# Editing a minibinder against a Streptomyces AraC family regulator

Target, an AraC family transcriptional regulator from Streptomyces (possibly a single domain): MAGPHHHAYVWLGSGDVLVKPGDAHRRPDHPEFRSAQVMPLECADWLLKPAARIEATFDEAKEGAEWYAGQLARYAELFVGASMPDPLYEETVRALAAGEDRVGGWWVSGGRFLSLNLIACSPHRVRPEYTCPQR

Starting minibinder, 70 residues: DLTEDEADELVDAIQRVFADLGADVSVIEGNQFKMVIAVFPDGRALAFNLNRRRDDDGIHYDLEVVPLPR

The site centers on a target strand running from R102 to W107. Its glycines, G104 and G105, have no side chains to shield the backbone. Around them lie hydrophobic residues such as L18, V19, L88 and F113, and acidic ones such as E91 and D101.

All structures and effects on binding described here are computed, and none has been measured. Each design is made from, and compared with, the best so far, called the incumbent. The first incumbent is the starting binder, which cannot be placed on the target with confidence.

## 1. I to Y at position 59

Changing I to Y at position 59, in the binder's fourth strand, is predicted to be neutral. Y59 rests against the target's E91 and hydrogen bonds to it, which an isoleucine side chain cannot do. This plausible contact brings no clear overall gain, so the incumbent stays.

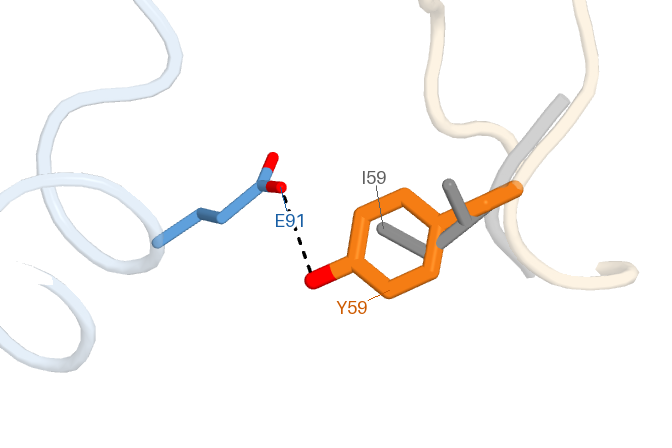
I to Y at position 59 beside target E91, with the old side chain in gray, the new one in orange and the target in blue. Dashes in these pictures mark polar contacts in a single prediction; a bond that most other predictions lack is treated as absent in the text.

## 2. F to Y at position 33

In the second strand, F to Y at position 33 is computed to be unfavorable. The added hydroxyl could be costly to bury without a partner, but neither version has a reliable pose in which to check that idea. The binder keeps F33.

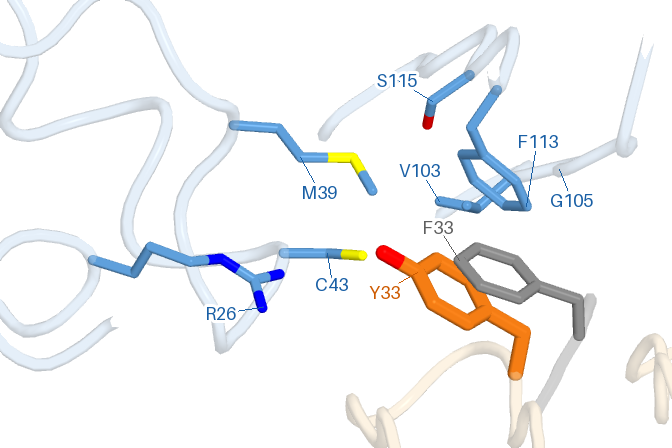
F to Y at position 33, with target residues including V103, G105, F113 and S115.

## 3. N to W at position 31

The loop edit N to W at position 31 is predicted to be harmful and is dropped. A small polar amide gives way to a bulky aromatic group. With the binder's placement uncertain before and after, no particular contact can be blamed.

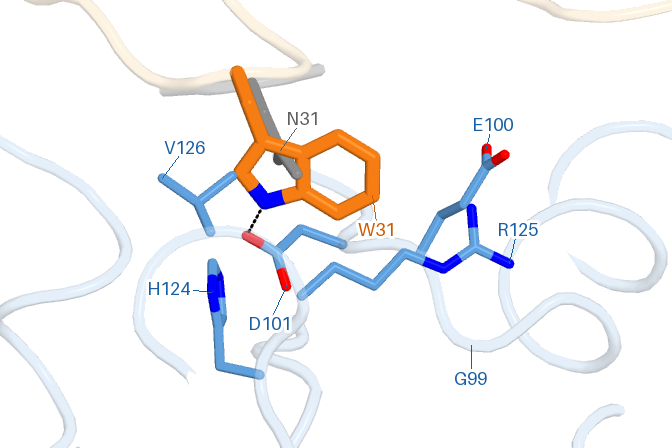
N to W at position 31 near target E100, D101 and R125, with the old binder overlaid on the new pose.

## 4. F to I at position 33

F to I at position 33 is predicted to destabilize the complex, so F33 again remains. The pose is still unresolved. Since both a more polar ring and a branched aliphatic group fare worse, the position may prefer a flat, wholly nonpolar side chain.

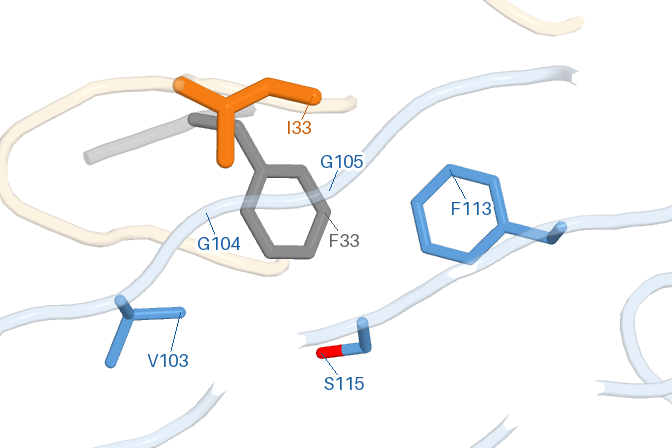
F to I at position 33, shown with target V103, G104, G105, F113 and S115.

## 5. Q to R at position 32

Q to R at position 32 is predicted to be deleterious. It lengthens a loop side chain and adds positive charge, but without a trustworthy pose for either design the cause is unknown. The incumbent retains Q32.

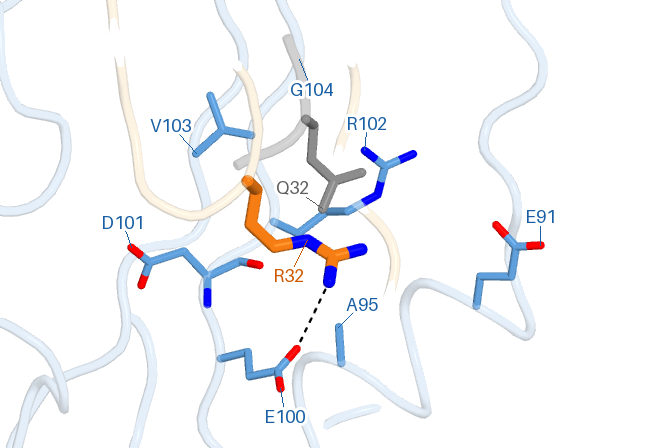
Q to R at position 32, with target residues including E91, D101, R102 and V103.

## 6. N to R at position 49

The third-strand edit N to R at position 49 is computed to be unfavorable and is set aside. Arginine needs more room than asparagine and offers different hydrogen bonds. Neither binder settles convincingly on the target, so contacts offer no explanation.

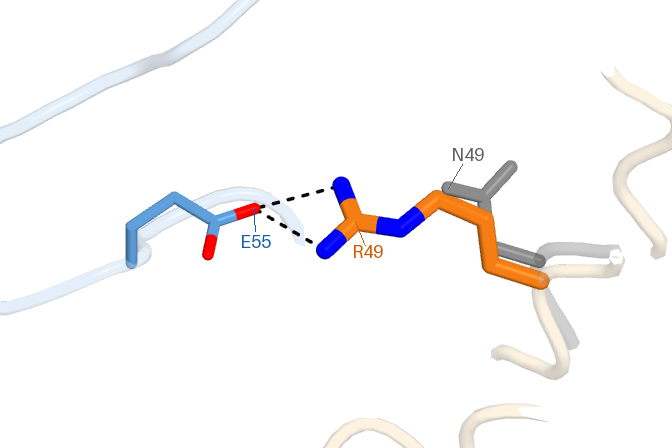
N to R at position 49 near target E55, with the old binder superimposed on the new pose.

## 7. L to F at position 68

L to F at position 68, in the fourth strand, is predicted to stabilize the complex. Where the leucine version had no dependable placement, F68 now lies against the target's G15, V19 and W107.

A broad aromatic ring suits this patch: it can approach a helix closely at a glycine while meeting valine and tryptophan side chains. Bridging them plausibly helps anchor the binder. This design becomes the incumbent.

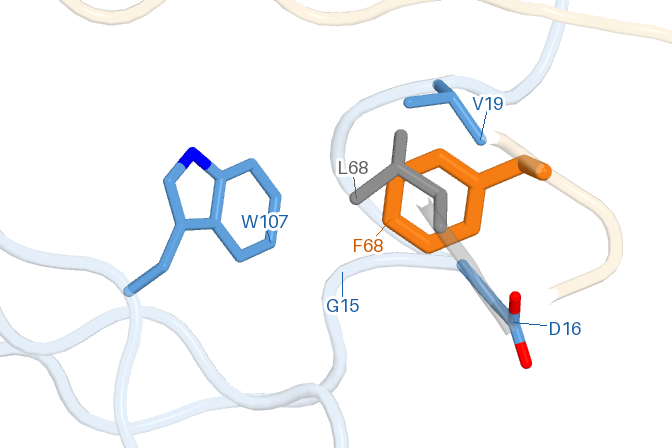
L to F at position 68 among target G15, D16, V19 and W107.

## 8. E to D at position 9

In the binder's first helix, E to D at position 9 is predicted to be harmless, though no improvement. The charge is preserved, and neither side chain touches the target consistently. Elsewhere, binder N31 gains a hydrogen bond to the backbone of target R102, and binder R54 meets target L88, without a clear net benefit. The edit is not carried forward.

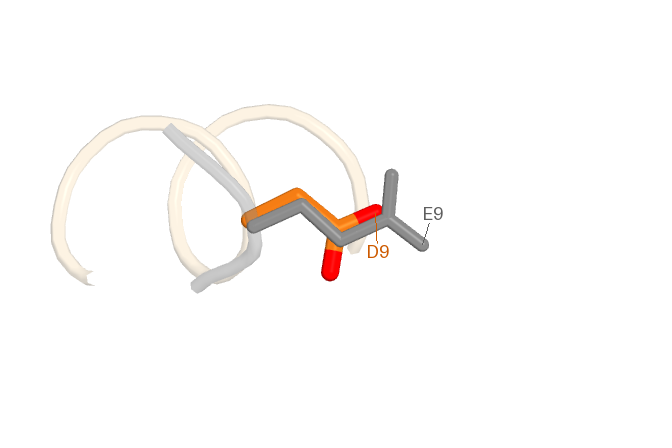
E to D at position 9, with no target residue near enough to show.

## 9. R to I at position 53

R to I at position 53, in the third strand, is predicted to be helpful. Neither residue has a lasting contact with the target, but the surroundings shift. Binder Q32 and R52 come against target L88, R52 also leans on target E91, and binder R54 loses its salt bridge to E91.

The effect therefore seems indirect. Isoleucine, branched close to the backbone, favors strands and may help position its neighbors. I53 joins F68 in the new incumbent.

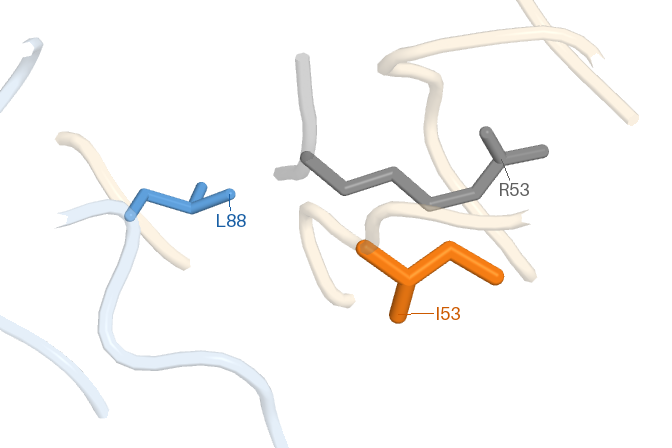
R to I at position 53, shown with target L88.

## 10. E to D at position 64

E to D at position 64, in the fourth strand, is predicted to be deleterious. Binder E64 lies against target W107, whereas D64 only grazes it. Because the charge is unchanged, reach is the likely issue: glutamate's extra methylene can supply nonpolar contact with the ring. E64 stays.

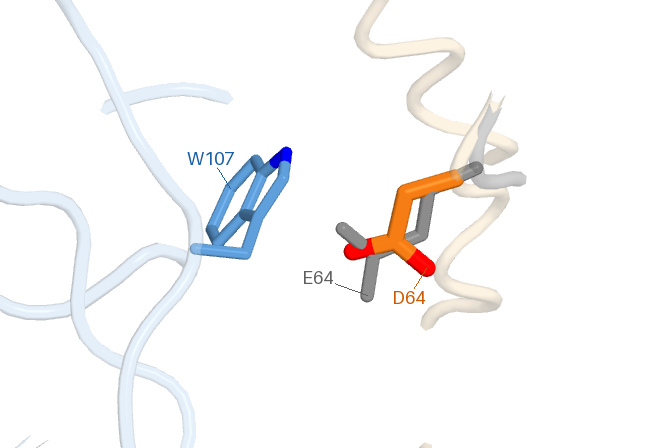
E to D at position 64 next to target W107.

## 11. N to I at position 49

Changing N to I at position 49 is predicted to be harmful. Binder N49 hydrogen bonds to the backbone of target G105 and touches W107. Isoleucine keeps the W107 contact and adds target F113, but forfeits the hydrogen bond. Binder Q32 also loses its hold on target L88 and the D86 backbone, and binder R52 its packing against target E91.

With arginine also disfavored here, a compact amide able to satisfy the target's backbone appears to matter more than added hydrophobic surface. The incumbent is unchanged.

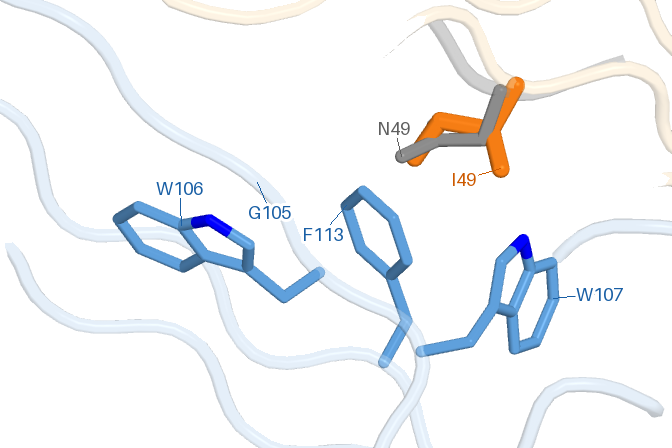
N to I at position 49 alongside target G105, W106, W107 and F113.

## 12. R to N at position 52

In the third strand, R to N at position 52 is computed to be unfavorable. Binder R52 contacts target L88 and E91 and forms a salt bridge with the latter; the shorter, uncharged N52 reaches only L88. The backbone hydrogen bond between binder N31 and target V103 also disappears.

Binder R54 takes up a salt bridge to E91, and binder N51 meets target W106, but these apparently do not compensate. R52 is retained.

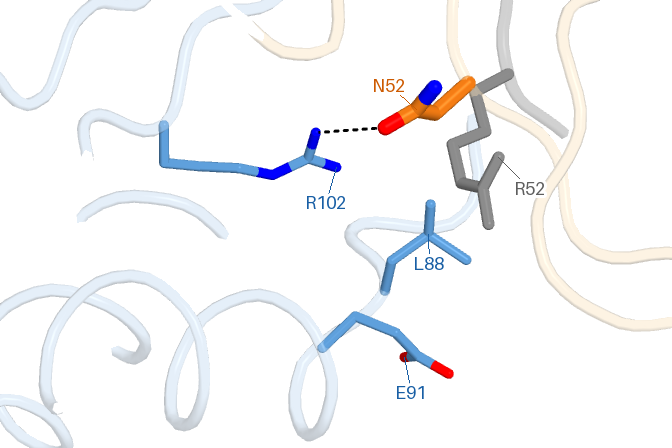
R to N at position 52 with target L88, E91 and R102.

## 13. N to D at position 31

N to D at position 31 is predicted to be strongly beneficial. Binder N31 rests against target R102 and hydrogen bonds to the backbone of D101 and V103. D31 keeps the R102 contact and a bond to V103 and adds a salt bridge to R102, while giving up the D101 bond and its own backbone's pairing with V103.

Next door, binder Q32 leaves target Y68 and D86 to lie along V103 and G104. Farther away, binder D24 gains a hydrogen bond to the backbone of target G22.

Unlike the tryptophan tried earlier, aspartate preserves asparagine's size and complements the arginine's charge, which probably underlies the large gain. This design becomes the incumbent.

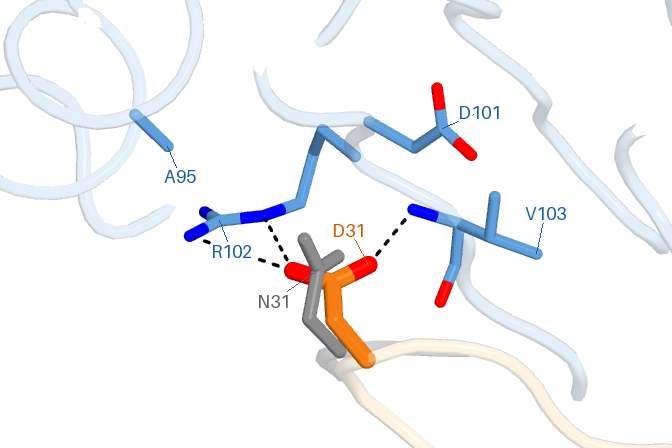
N to D at position 31 near target A95, D101, R102 and V103.

## 14. I to Y at position 53

I to Y at position 53 is predicted to destabilize the complex. Neither side chain engages the target steadily, and binder D31 even gains a backbone-to-backbone hydrogen bond with target V103, so the contacts do not explain the result. Isoleucine may simply suit the local fold better than tyrosine or arginine, and it stays.

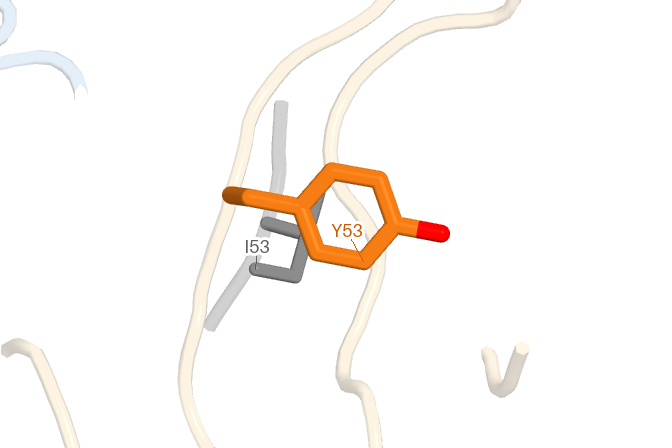
I to Y at position 53, with no target residue close enough to appear.

## 15. I to N at position 37

The second-strand edit I to N at position 37 is computed to be unfavorable. Binder I37 covers target L18 and V19, while N37 touches only V19. Binder M35 picks up L18, but binder D24 loses its bond to target G22. A polar amide is probably a poor match for this greasy helical surface, and the incumbent keeps I37.

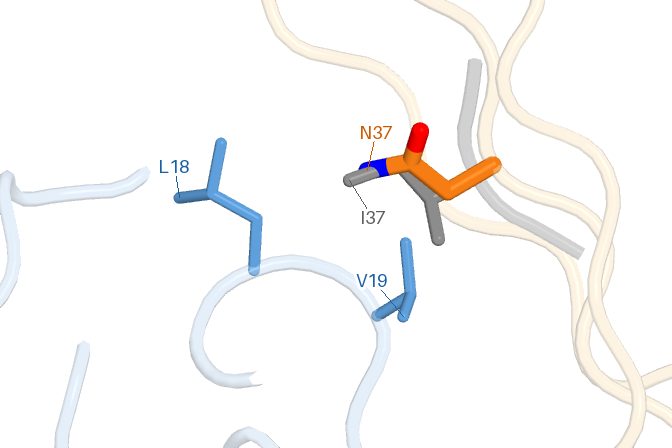
I to N at position 37 facing target L18 and V19.

## 16. S to I at position 26

S to I at position 26, in the first strand, is predicted to be severely deleterious. Binder S26 merely brushes target D23 and L41, whereas I26 presses against target V19. Meanwhile binder A45 loses contact with V19, binder D24 its bond to target G22, and binder D31 its salt bridge to target R102.

Such scattered losses suggest that the larger side chain nudges the binder out of position. A lightly contacting residue may have little room to grow. The edit is discarded.

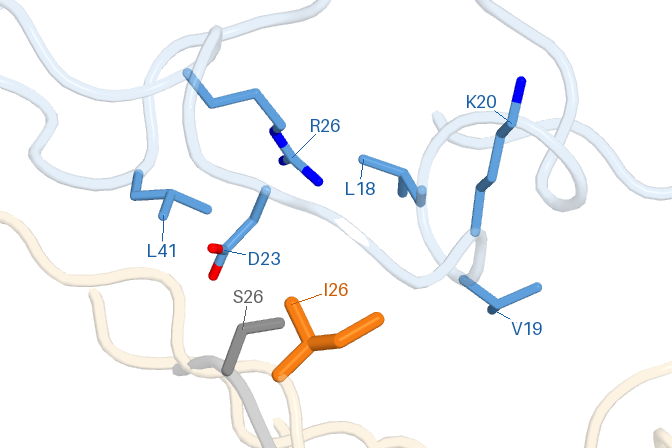
S to I at position 26, with target residues including L18, V19, D23 and L41.

## The resulting binder

The best overall is design 13, which carries L to F at position 68, R to I at position 53 and N to D at position 31. Together these edits are predicted to be highly beneficial relative to the start, and the interface is modelled with confidence.

Final sequence: DLTEDEADELVDAIQRVFADLGADVSVIEGDQFKMVIAVFPDGRALAFNLNRIRDDDGIHYDLEVVPFPR

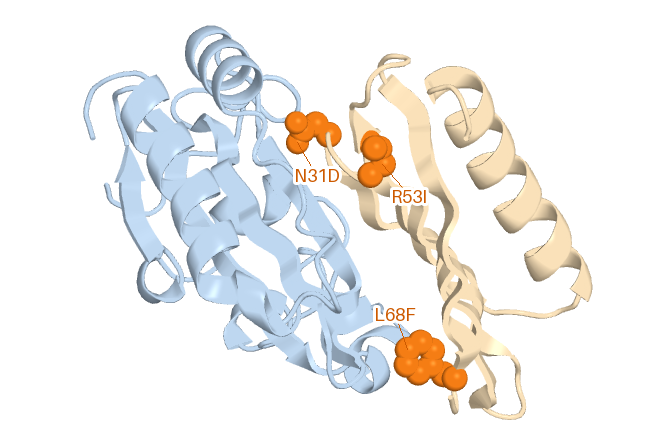
The final complex, with the target in pale blue, the binder in pale orange and the edited side chains D31, I53 and F68 as orange spheres.

## What this target wants from a binder

The predictions favor a nonpolar sheet face over the target's L18, V19, W107 and F113. That means an aromatic ring at binder position 68, phenylalanine at 33 across target G104 and G105, and a hydrophobic side chain at 37. Binder M35, V39, A45, A47 and V66 fill out this face, and E64 has the length to reach target W107.

Around it, they favor closely matched polar groups: a short acid at binder position 31 for target R102, arginine at 52 for target E91, and asparagine at 49 for the backbone of target G105. Isoleucine is preferred at 53, apparently for indirect reasons.

The changes they disfavor include added bulk at binder positions 26 and 31, a polar amide at 37, shorter side chains at 52 and 64, and trading the hydrogen bond at 49 for more hydrophobic contact.